A binder for this site on the DUF1488 domain-containing protein of the pseudomallei group has to cover exposed aliphatic and aromatic side chains that lie among acids, bases and a histidine. Burying nonpolar surface is generally favorable, but stripping water from a charge is costly unless a partner replaces it.

Target: MSVMKISFPQDPPPEYCARDLVVAFPALVDGEYVQCAITAEALEDHFGAASLKEDDLLTAFDLHRGKIEHAARRMLDEIGGKPVLLHSGFFRFLYE

Starting minibinder, 68 residues: MERLRRIFRTLALIDAAMIEKGNSTREEFDDLMALVDEFGDNFDRMSDEELAEVERRAAALEERFVLN

In silico complex, binder last:
Amino acid sequence: MSVMKISFPQDPPPEYCARDLVVAFPALVDGEYVQCAITAEALEDHFGAASLKEDDLLTAFDLHRGKIEHAARRMLDEIGGKPVLLHSGFFRFLYE
Amino acid sequence: MERLRRIFRTLALIDAAMIEKGNSTREEFDDLMALVDEFGDNFDRMSDEELAEVERRAAALEERFVLN
Repeated sequence: MSVMKISFPQDPPPEYCARDLVVAFPALVDGEYVQCAITAEALEDHFGAASLKEDDLLTAFDLHRGKIEHAARRMLDEIGGKPVLLHSGFFRFLYE
Repeated sequence: MERLRRIFRTLALIDAAMIEKGNSTREEFDDLMALVDEFGDNFDRMSDEELAEVERRAAALEERFVLN
């Protein structure tokens, strides 16, 4: 049983995706890029986004980046380094 | 707690499969979102029968996206 090496590079920066209403951000899992994202609803519900506008979502992401990355790390561990979408509904489970 | 974690993991794997395939319909995404919200809001007070229904719904999505 090997331990995955997970980190979250700051470049490229988080990116708002209007099509899916998410903020996307990269993870490195054992040296390979894996897509992570958090929904706009989750940013509003759990991280204080003032609205669903791009600037407000990115501000909330930046203010709470450490917590969001921690949740993404737990998800990457859980599903074996596959792409992660952090829904609002996941956060009660992840923190309880 | 192991049952709840297994449901959570299944929902997360369905998400990953939808991302990797990139071709989910609006209805399929809405079905997953509704299920995730229902489970996320209520997992701590669901009966065995309610959890079984979540499991059945998750299994149907898993069959479509993960196992196919």

All structures and binding effects here are computed, reflecting a model's judgment of the interface, and none is measured. Each mutant is made from the best design so far and compared with it. Residues belong to the binder unless marked as the target's.

## Mutant 1: E20L/D44V

E20 in helix 1 rests on target P83, while loop residue D44 forms a salt bridge with target R92 near target E96. Would E20L/D44V change predicted binding?

Result: No, essentially not. L20 still meets target P83, and V44 has no stable partner. Losing a repulsion may offset losing the salt bridge. The starting design stays.

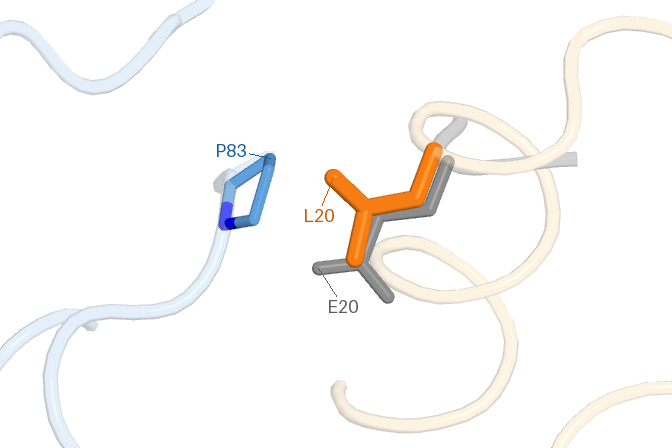
E20L beside target P83, with the old side chain gray, the new one orange and target residues blue. These views use one predicted model apiece and draw its polar contacts as dashes; the text follows the consensus of the predictions, so the two can differ.

## Mutant 2: F8Y/D44E

F8 in helix 1 lies against target M75, E78, F90, F93 and L94, and D44 pairs with target R92. Does F8Y/D44E lose predicted affinity?

Result: No, predicted affinity is preserved. Y8 keeps only target F90 and F93, and E44 retains the salt bridge, which may be enough. Neither mutation is kept.

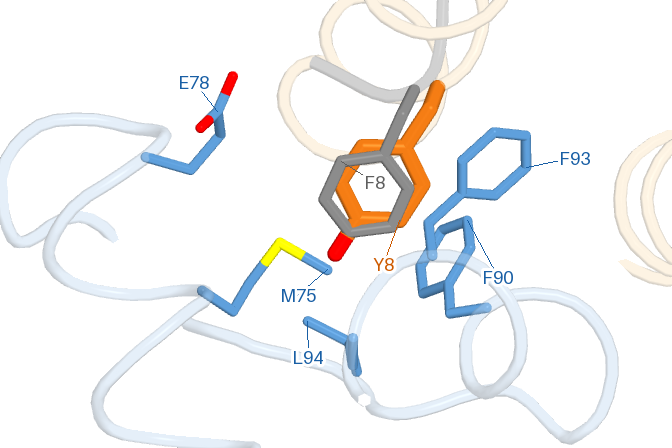
F8Y with target M75, E78, F90, F93 and L94.

## Mutant 3: R9F

R9 in helix 1 touches target E78 and hydrogen bonds to its backbone. Could R9F weaken the modelled interaction?

Result: Yes, weakening is predicted. F9 touches target E78 without the hydrogen bond, and R5 and F8 stop packing against that residue. A wholly nonpolar ring probably suits this acidic neighbor poorly. R9 stays.

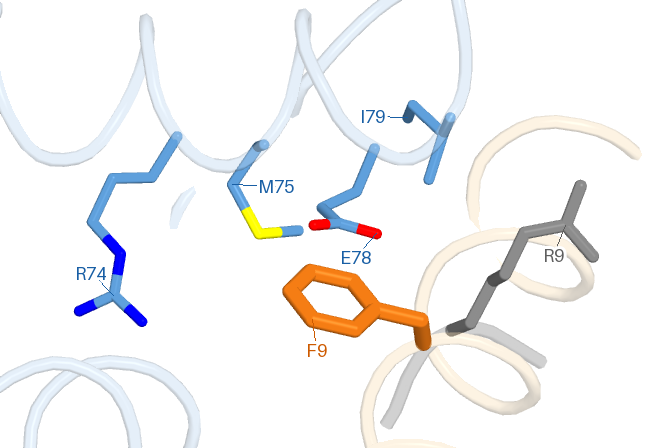
R9F with target R74, M75, E78 and I79.

## Mutant 4: R5K/I19L

In helix 1, R5 forms a salt bridge with target E78, and I19 contacts target P83. Would R5K/I19L be expected to bind any differently?

Result: No, predicted binding is about the same. K5 moves to target F93, and L19 reaches target P83 and V84, perhaps making up for the salt bridge. Neither is kept.

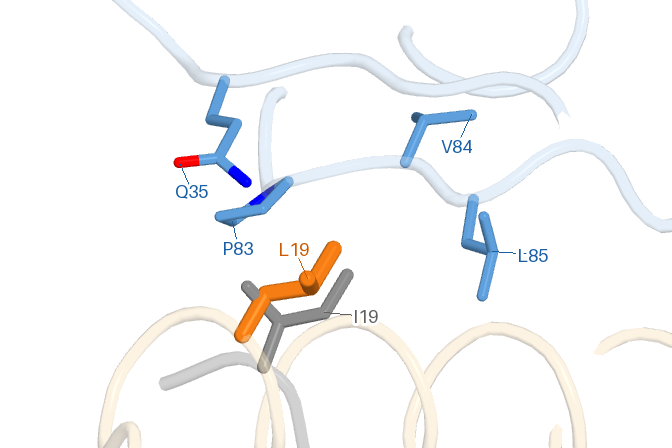
I19L with target Q35, P83, V84 and L85.

## Mutant 5: L13T/V36L

L13 in helix 1 covers target I79 and K82, while V36 in helix 2 meets target H87, G89 and F90. Does L13T/V36L lose computed affinity?

Result: Yes, computed affinity falls. T13 only grazes its partners, and L36 loses target G89. Either the shorter, more polar threonine or the bulkier leucine could be responsible. Both are dropped.

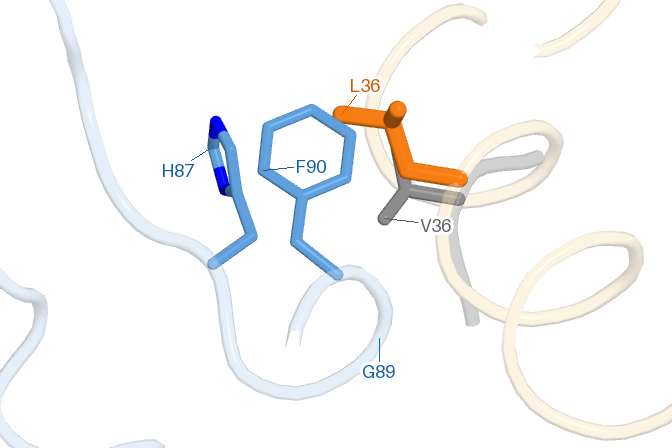
V36L with target H87, G89 and F90.

## Mutant 6: F8L/A12Q

F8 spans the patch around target F90, while A12, one turn along, just brushes target M75, I79 and F90. Could F8L/A12Q weaken the modelled interaction?

Result: Yes, it is predicted to. Q12 fills in against those three residues and hydrogen bonds to the target L85 backbone. However, L8 loses target E78 and L94, and D15 loses its hydrogen bond to target H87. The losses seem to outweigh the gains, and neither mutation is kept.

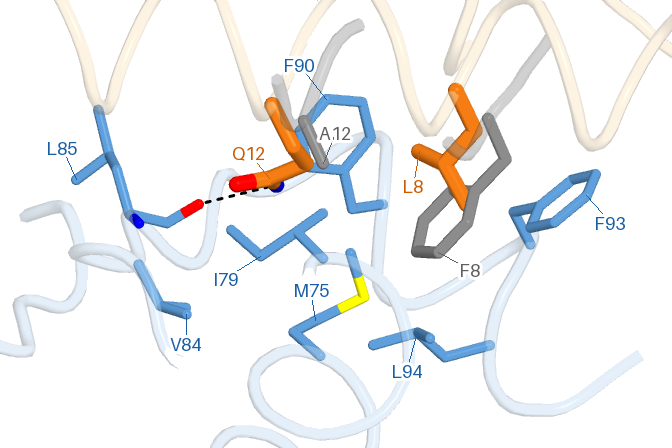
F8L/A12Q with target M75, I79, L85, F90, F93 and L94.

## Mutant 7: F8G/A12Q

Again F8 covers the patch broadly and A12 hardly reaches it. Would F8G/A12Q change predicted binding?

Result: Yes, binding is predicted to be far weaker, and the mutant is dropped. The model cannot place it reliably, so its contacts are unknown. It differs from the previous mutant only at position 8, where glycine probably removes needed packing and may loosen the helix.

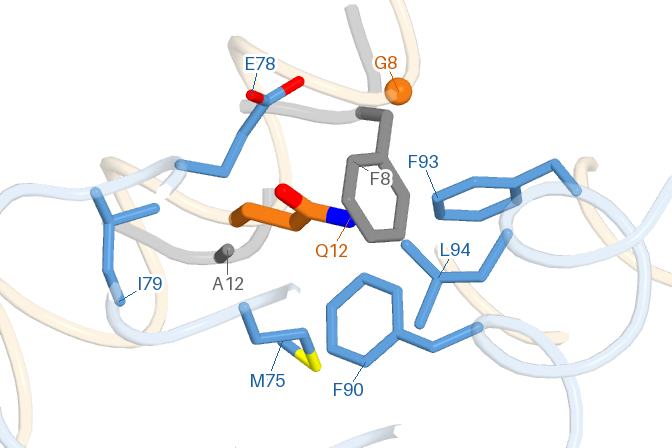
F8G/A12Q with target M75, E78, I79, F90, F93 and L94.

## Mutant 8: D15K/F43L

D15 in helix 1 touches target L85 and hydrogen bonds to target H87. Loop residue F43 leans on target R92 and F93. Does D15K/F43L lose predicted affinity?

Result: Yes, the predicted loss is large, and no dependable pose emerges to explain it. Charge reversal, loss of the ring or both could be the cause. The starting design stays.

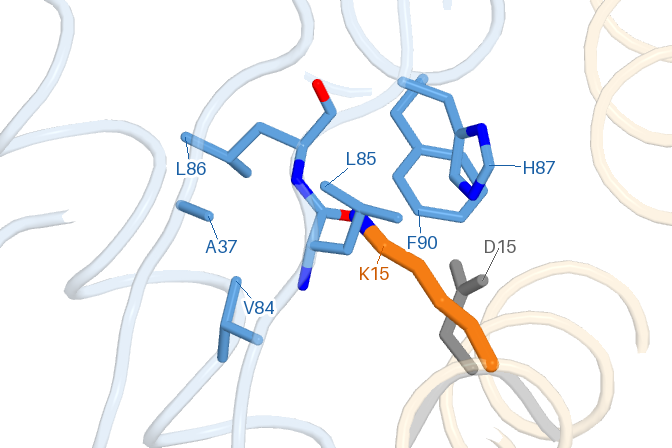
D15K laid onto the earlier design's pose, with target V84, L85, H87 and F90.

## Mutant 9: L4M/A16M

In helix 1, L4 contacts target F93, and A16 sits against target K82 and P83. Could L4M/A16M weaken the modelled interaction?

Result: Yes, weaker binding is expected. M4 scarcely reaches target F93, and M16 keeps only target P83. Nearby L13 and I19 also lose contacts, suggesting crowding at position 16, though neither mutation is tested alone. Both are dropped.

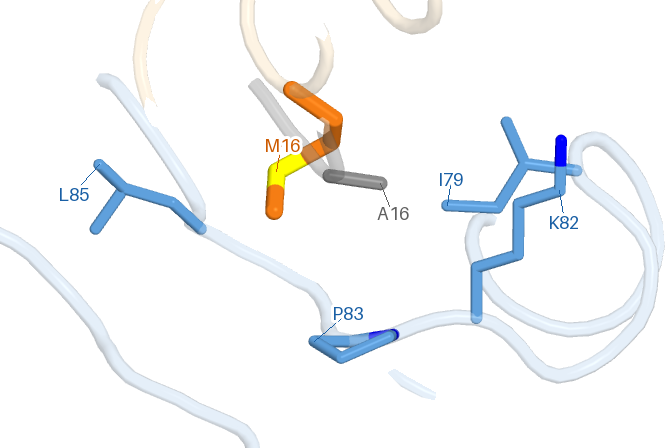
A16M with target I79, K82, P83 and L85.

## Mutant 10: R5H

R5 lies along target E78 and pairs with its charge. Would R5H alter predicted binding?

Result: No, hardly at all. H5 hydrogen bonds to target E78 and also touches target F93. As with lysine here, the salt bridge appears replaceable. R5H is not kept.

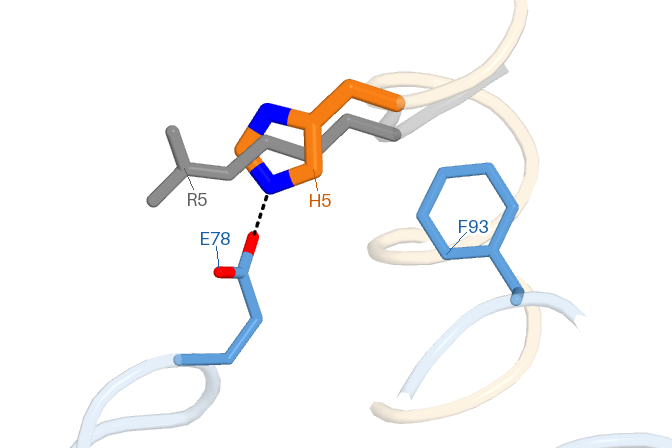
R5H with target E78 and F93.

## Mutant 11: F8M/G40M

F8 covers target F90 and its neighbors, while G40 in helix 2 makes a backbone hydrogen bond to target R92. Does F8M/G40M lose computed affinity?

Result: No, computed affinity holds. M8 gives up target F90 and L94, while M40 keeps the hydrogen bond and covers target G89, F90 and F93. One methionine may compensate for the other. Neither is kept.

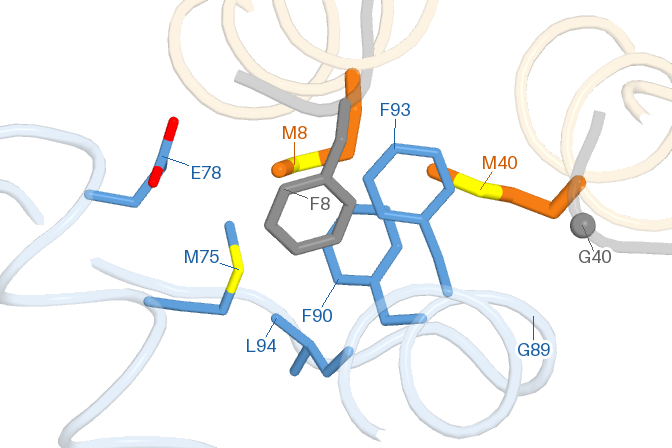
F8M/G40M with target M75, E78, G89, F90, F93 and L94.

## Mutant 12: D15W

D15 holds a carboxylate against target L85 and hydrogen bonds to target H87. Could D15W weaken the modelled interaction?

Result: Unlikely; it is predicted to strengthen it greatly. W15 lies on the target strand at V84 and L85, and the binder shifts. F8 trades target M75 and E78 for target H87 and G89, while F29 reaches target D20. A broad indole probably suits this nonpolar strand better than a charge does, and the shift may also contribute. This becomes the best design so far.

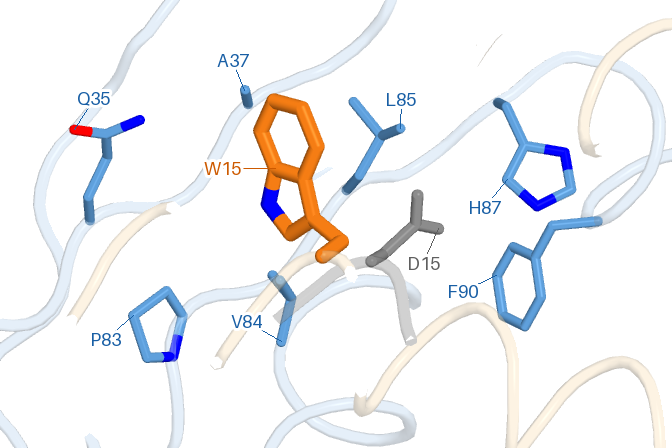
D15W with target P83, V84, L85, H87 and F90.

## Mutant 13: F43Y

In the D15W design, F43 rests on target R92 and F93. Would F43Y be expected to bind differently?

Result: No, predicted binding is similar. Y43 keeps both contacts and adds a hydrogen bond to the target F93 backbone, which may only repay the cost of displacing water. F43 stays.

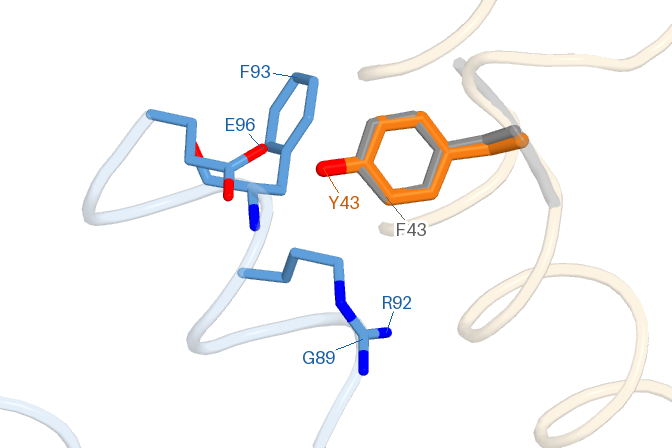
F43Y with target G89, R92, F93 and E96.

## Mutant 14: G40Y

G40 engages target R92 through its own backbone. Does G40Y lose predicted affinity?

Result: Yes, predicted affinity drops. Y40 keeps that hydrogen bond and meets target H87 and G89, but F8 loses target H87. The rigid ring may compete with F8, whereas the tolerated M40 was flexible and accompanied F8M in the earlier pose. G40 stays.

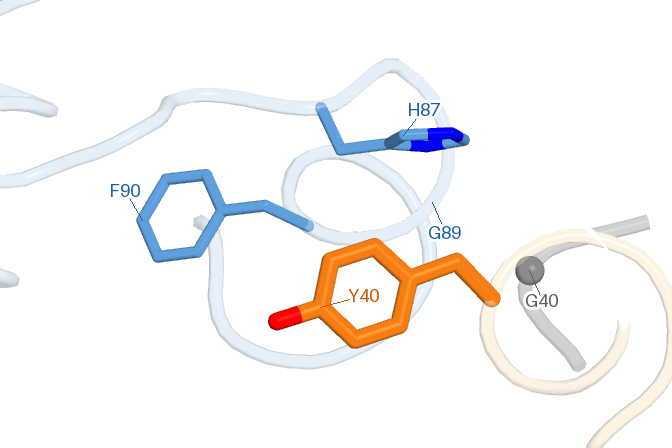
G40Y with target H87, G89 and F90.

## Mutant 15: R9H/A12Q

R9 now makes a salt bridge to target E78 and a hydrogen bond to its backbone, while A12 contacts target M75 and I79. Could R9H/A12Q weaken the modelled interaction?

Result: Unlikely; it is expected to stay similar. H9 nearly loses target E78, but Q12 and W15 hydrogen bond to the target backbone at L85 and V84, respectively. These changes may cancel. Neither mutation is kept.

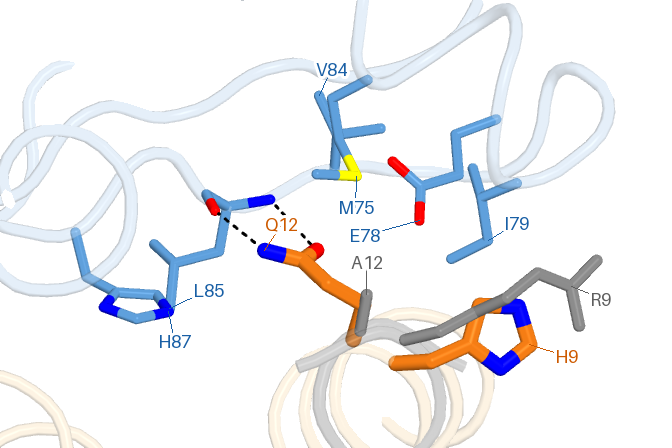
R9H/A12Q with target M75, E78, I79, V84 and L85.

## Mutant 16: E20W/R26A

E20 touches target P83, and R26 in helix 2 has no consistent target partner. Would E20W/R26A change predicted binding?

Result: Yes, it is predicted to bind more weakly. Neither new residue holds a target contact. The lost contact with target P83 may matter, but the contacts offer no full explanation. Both are dropped.

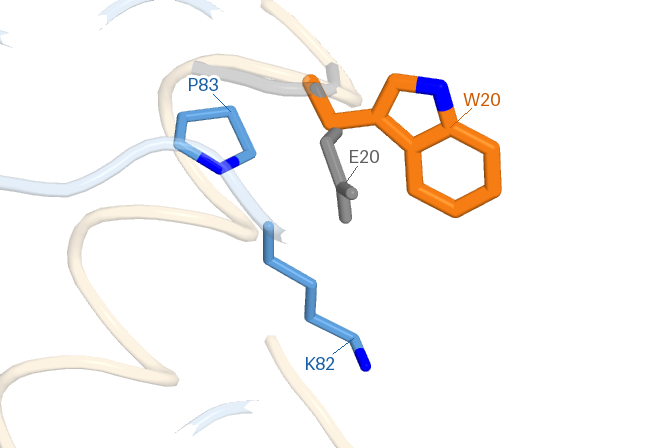
E20W with target K82 and P83.

## Mutant 17: I19L

I19 rests against target P83. Does I19L alone lose computed affinity?

Result: No, computed affinity is preserved. L19 keeps target P83 and adds target Q35, while A16 loses target K82. Either isomer seems adequate, and I19 stays.

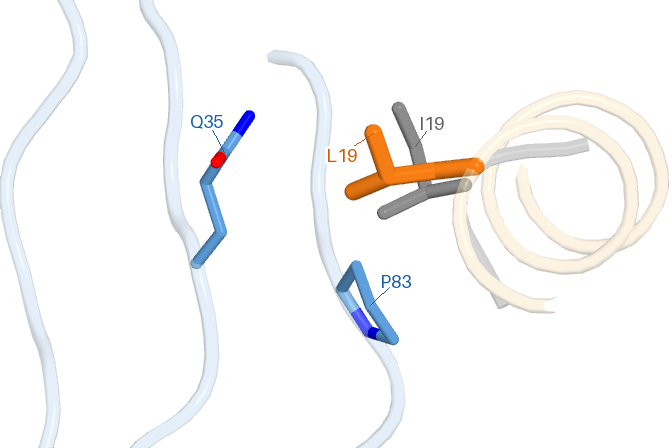
I19L with target Q35 and P83.

## Mutant 18: R9H/D37L

R9 pairs with target E78, while D37 in helix 2 sits near another acid, target E41. Could R9H/D37L weaken the modelled interaction?

Result: Unlikely; stronger binding is predicted. H9 touches target E78 without arginine's polar bonds, and L37 lies against target E41. Relief of charge repulsion is a plausible reason, although neither mutation is isolated. Both join D15W in the best design so far.

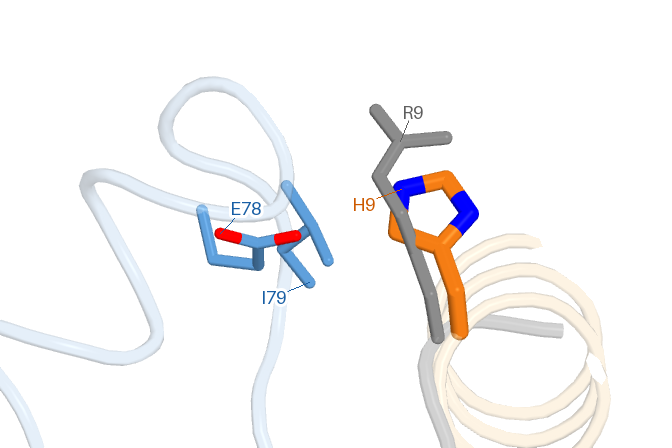
R9H with target E78 and I79.

## Mutant 19: F43Y/L61F

F43 contacts target R92 and F93, while L61 in helix 3 makes no lasting target contact. Would F43Y/L61F change predicted binding?

Result: Yes, it is predicted to bind more strongly. Y43 touches target F93 and hydrogen bonds to its backbone, F61 stays off the interface, and L37 moves from target E41 to target H87. F43Y alone was neutral in an earlier design, so F61 may adjust the binder's own packing, or the tyrosine may benefit from the intervening mutations. Both are kept.

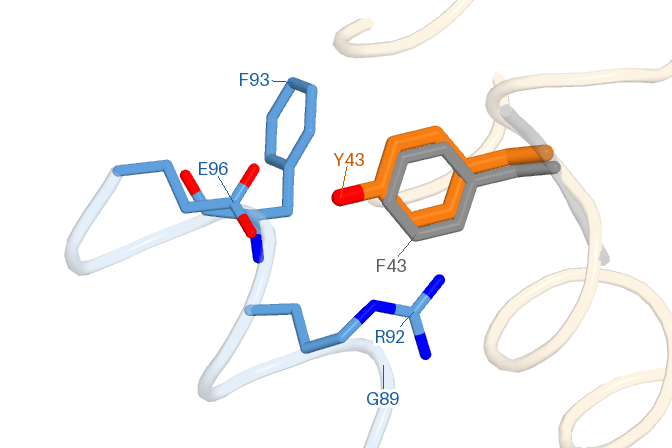
F43Y with target G89, R92, F93 and E96.

## What the target wants

The best design overall carries R9H/D15W/D37L/F43Y/L61F. Its interface is confidently modelled, and it is predicted to bind far better than the start.

Final sequence: MERLRRIFHTLALIWAAMIEKGNSTREEFDDLMALVLEFGDNYDRMSDEELAEVERRAAAFEERFVLN

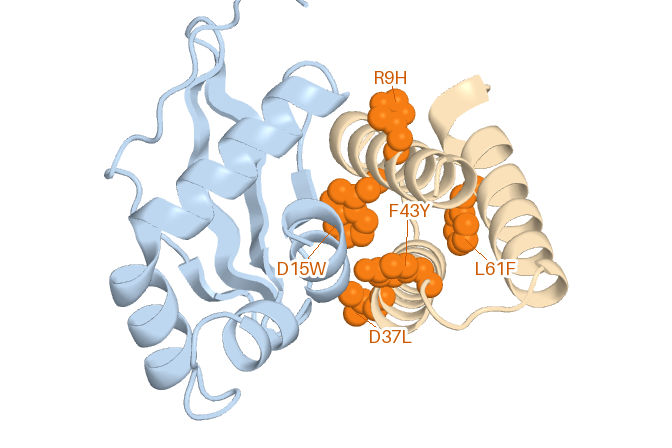
The whole final complex, with the target pale blue, the binder pale orange and side chains that differ from the start as orange spheres.

Most clearly, the predictions favor tryptophan at binder position 15, over the target strand around L85. They also favor a large hydrophobic side chain at 8 and an aromatic at 43, both against target F93. Paired mutations more tentatively support leucine at 13, a small residue at 16, valine at 36, an uncharged residue at 37 and phenylalanine at 61, away from the interface. Position 5 accepts lysine or histidine for arginine, and 19 accepts leucine for isoleucine.

The predictions disfavor glycine at 8, phenylalanine at 9 and tyrosine at 40. Lysine at 15, methionine at 16 and tryptophan at 20 are suspect, though each is tried only in a pair. Overall, the modelled site favors well-fitted nonpolar coverage over any single added hydrogen bond or salt bridge.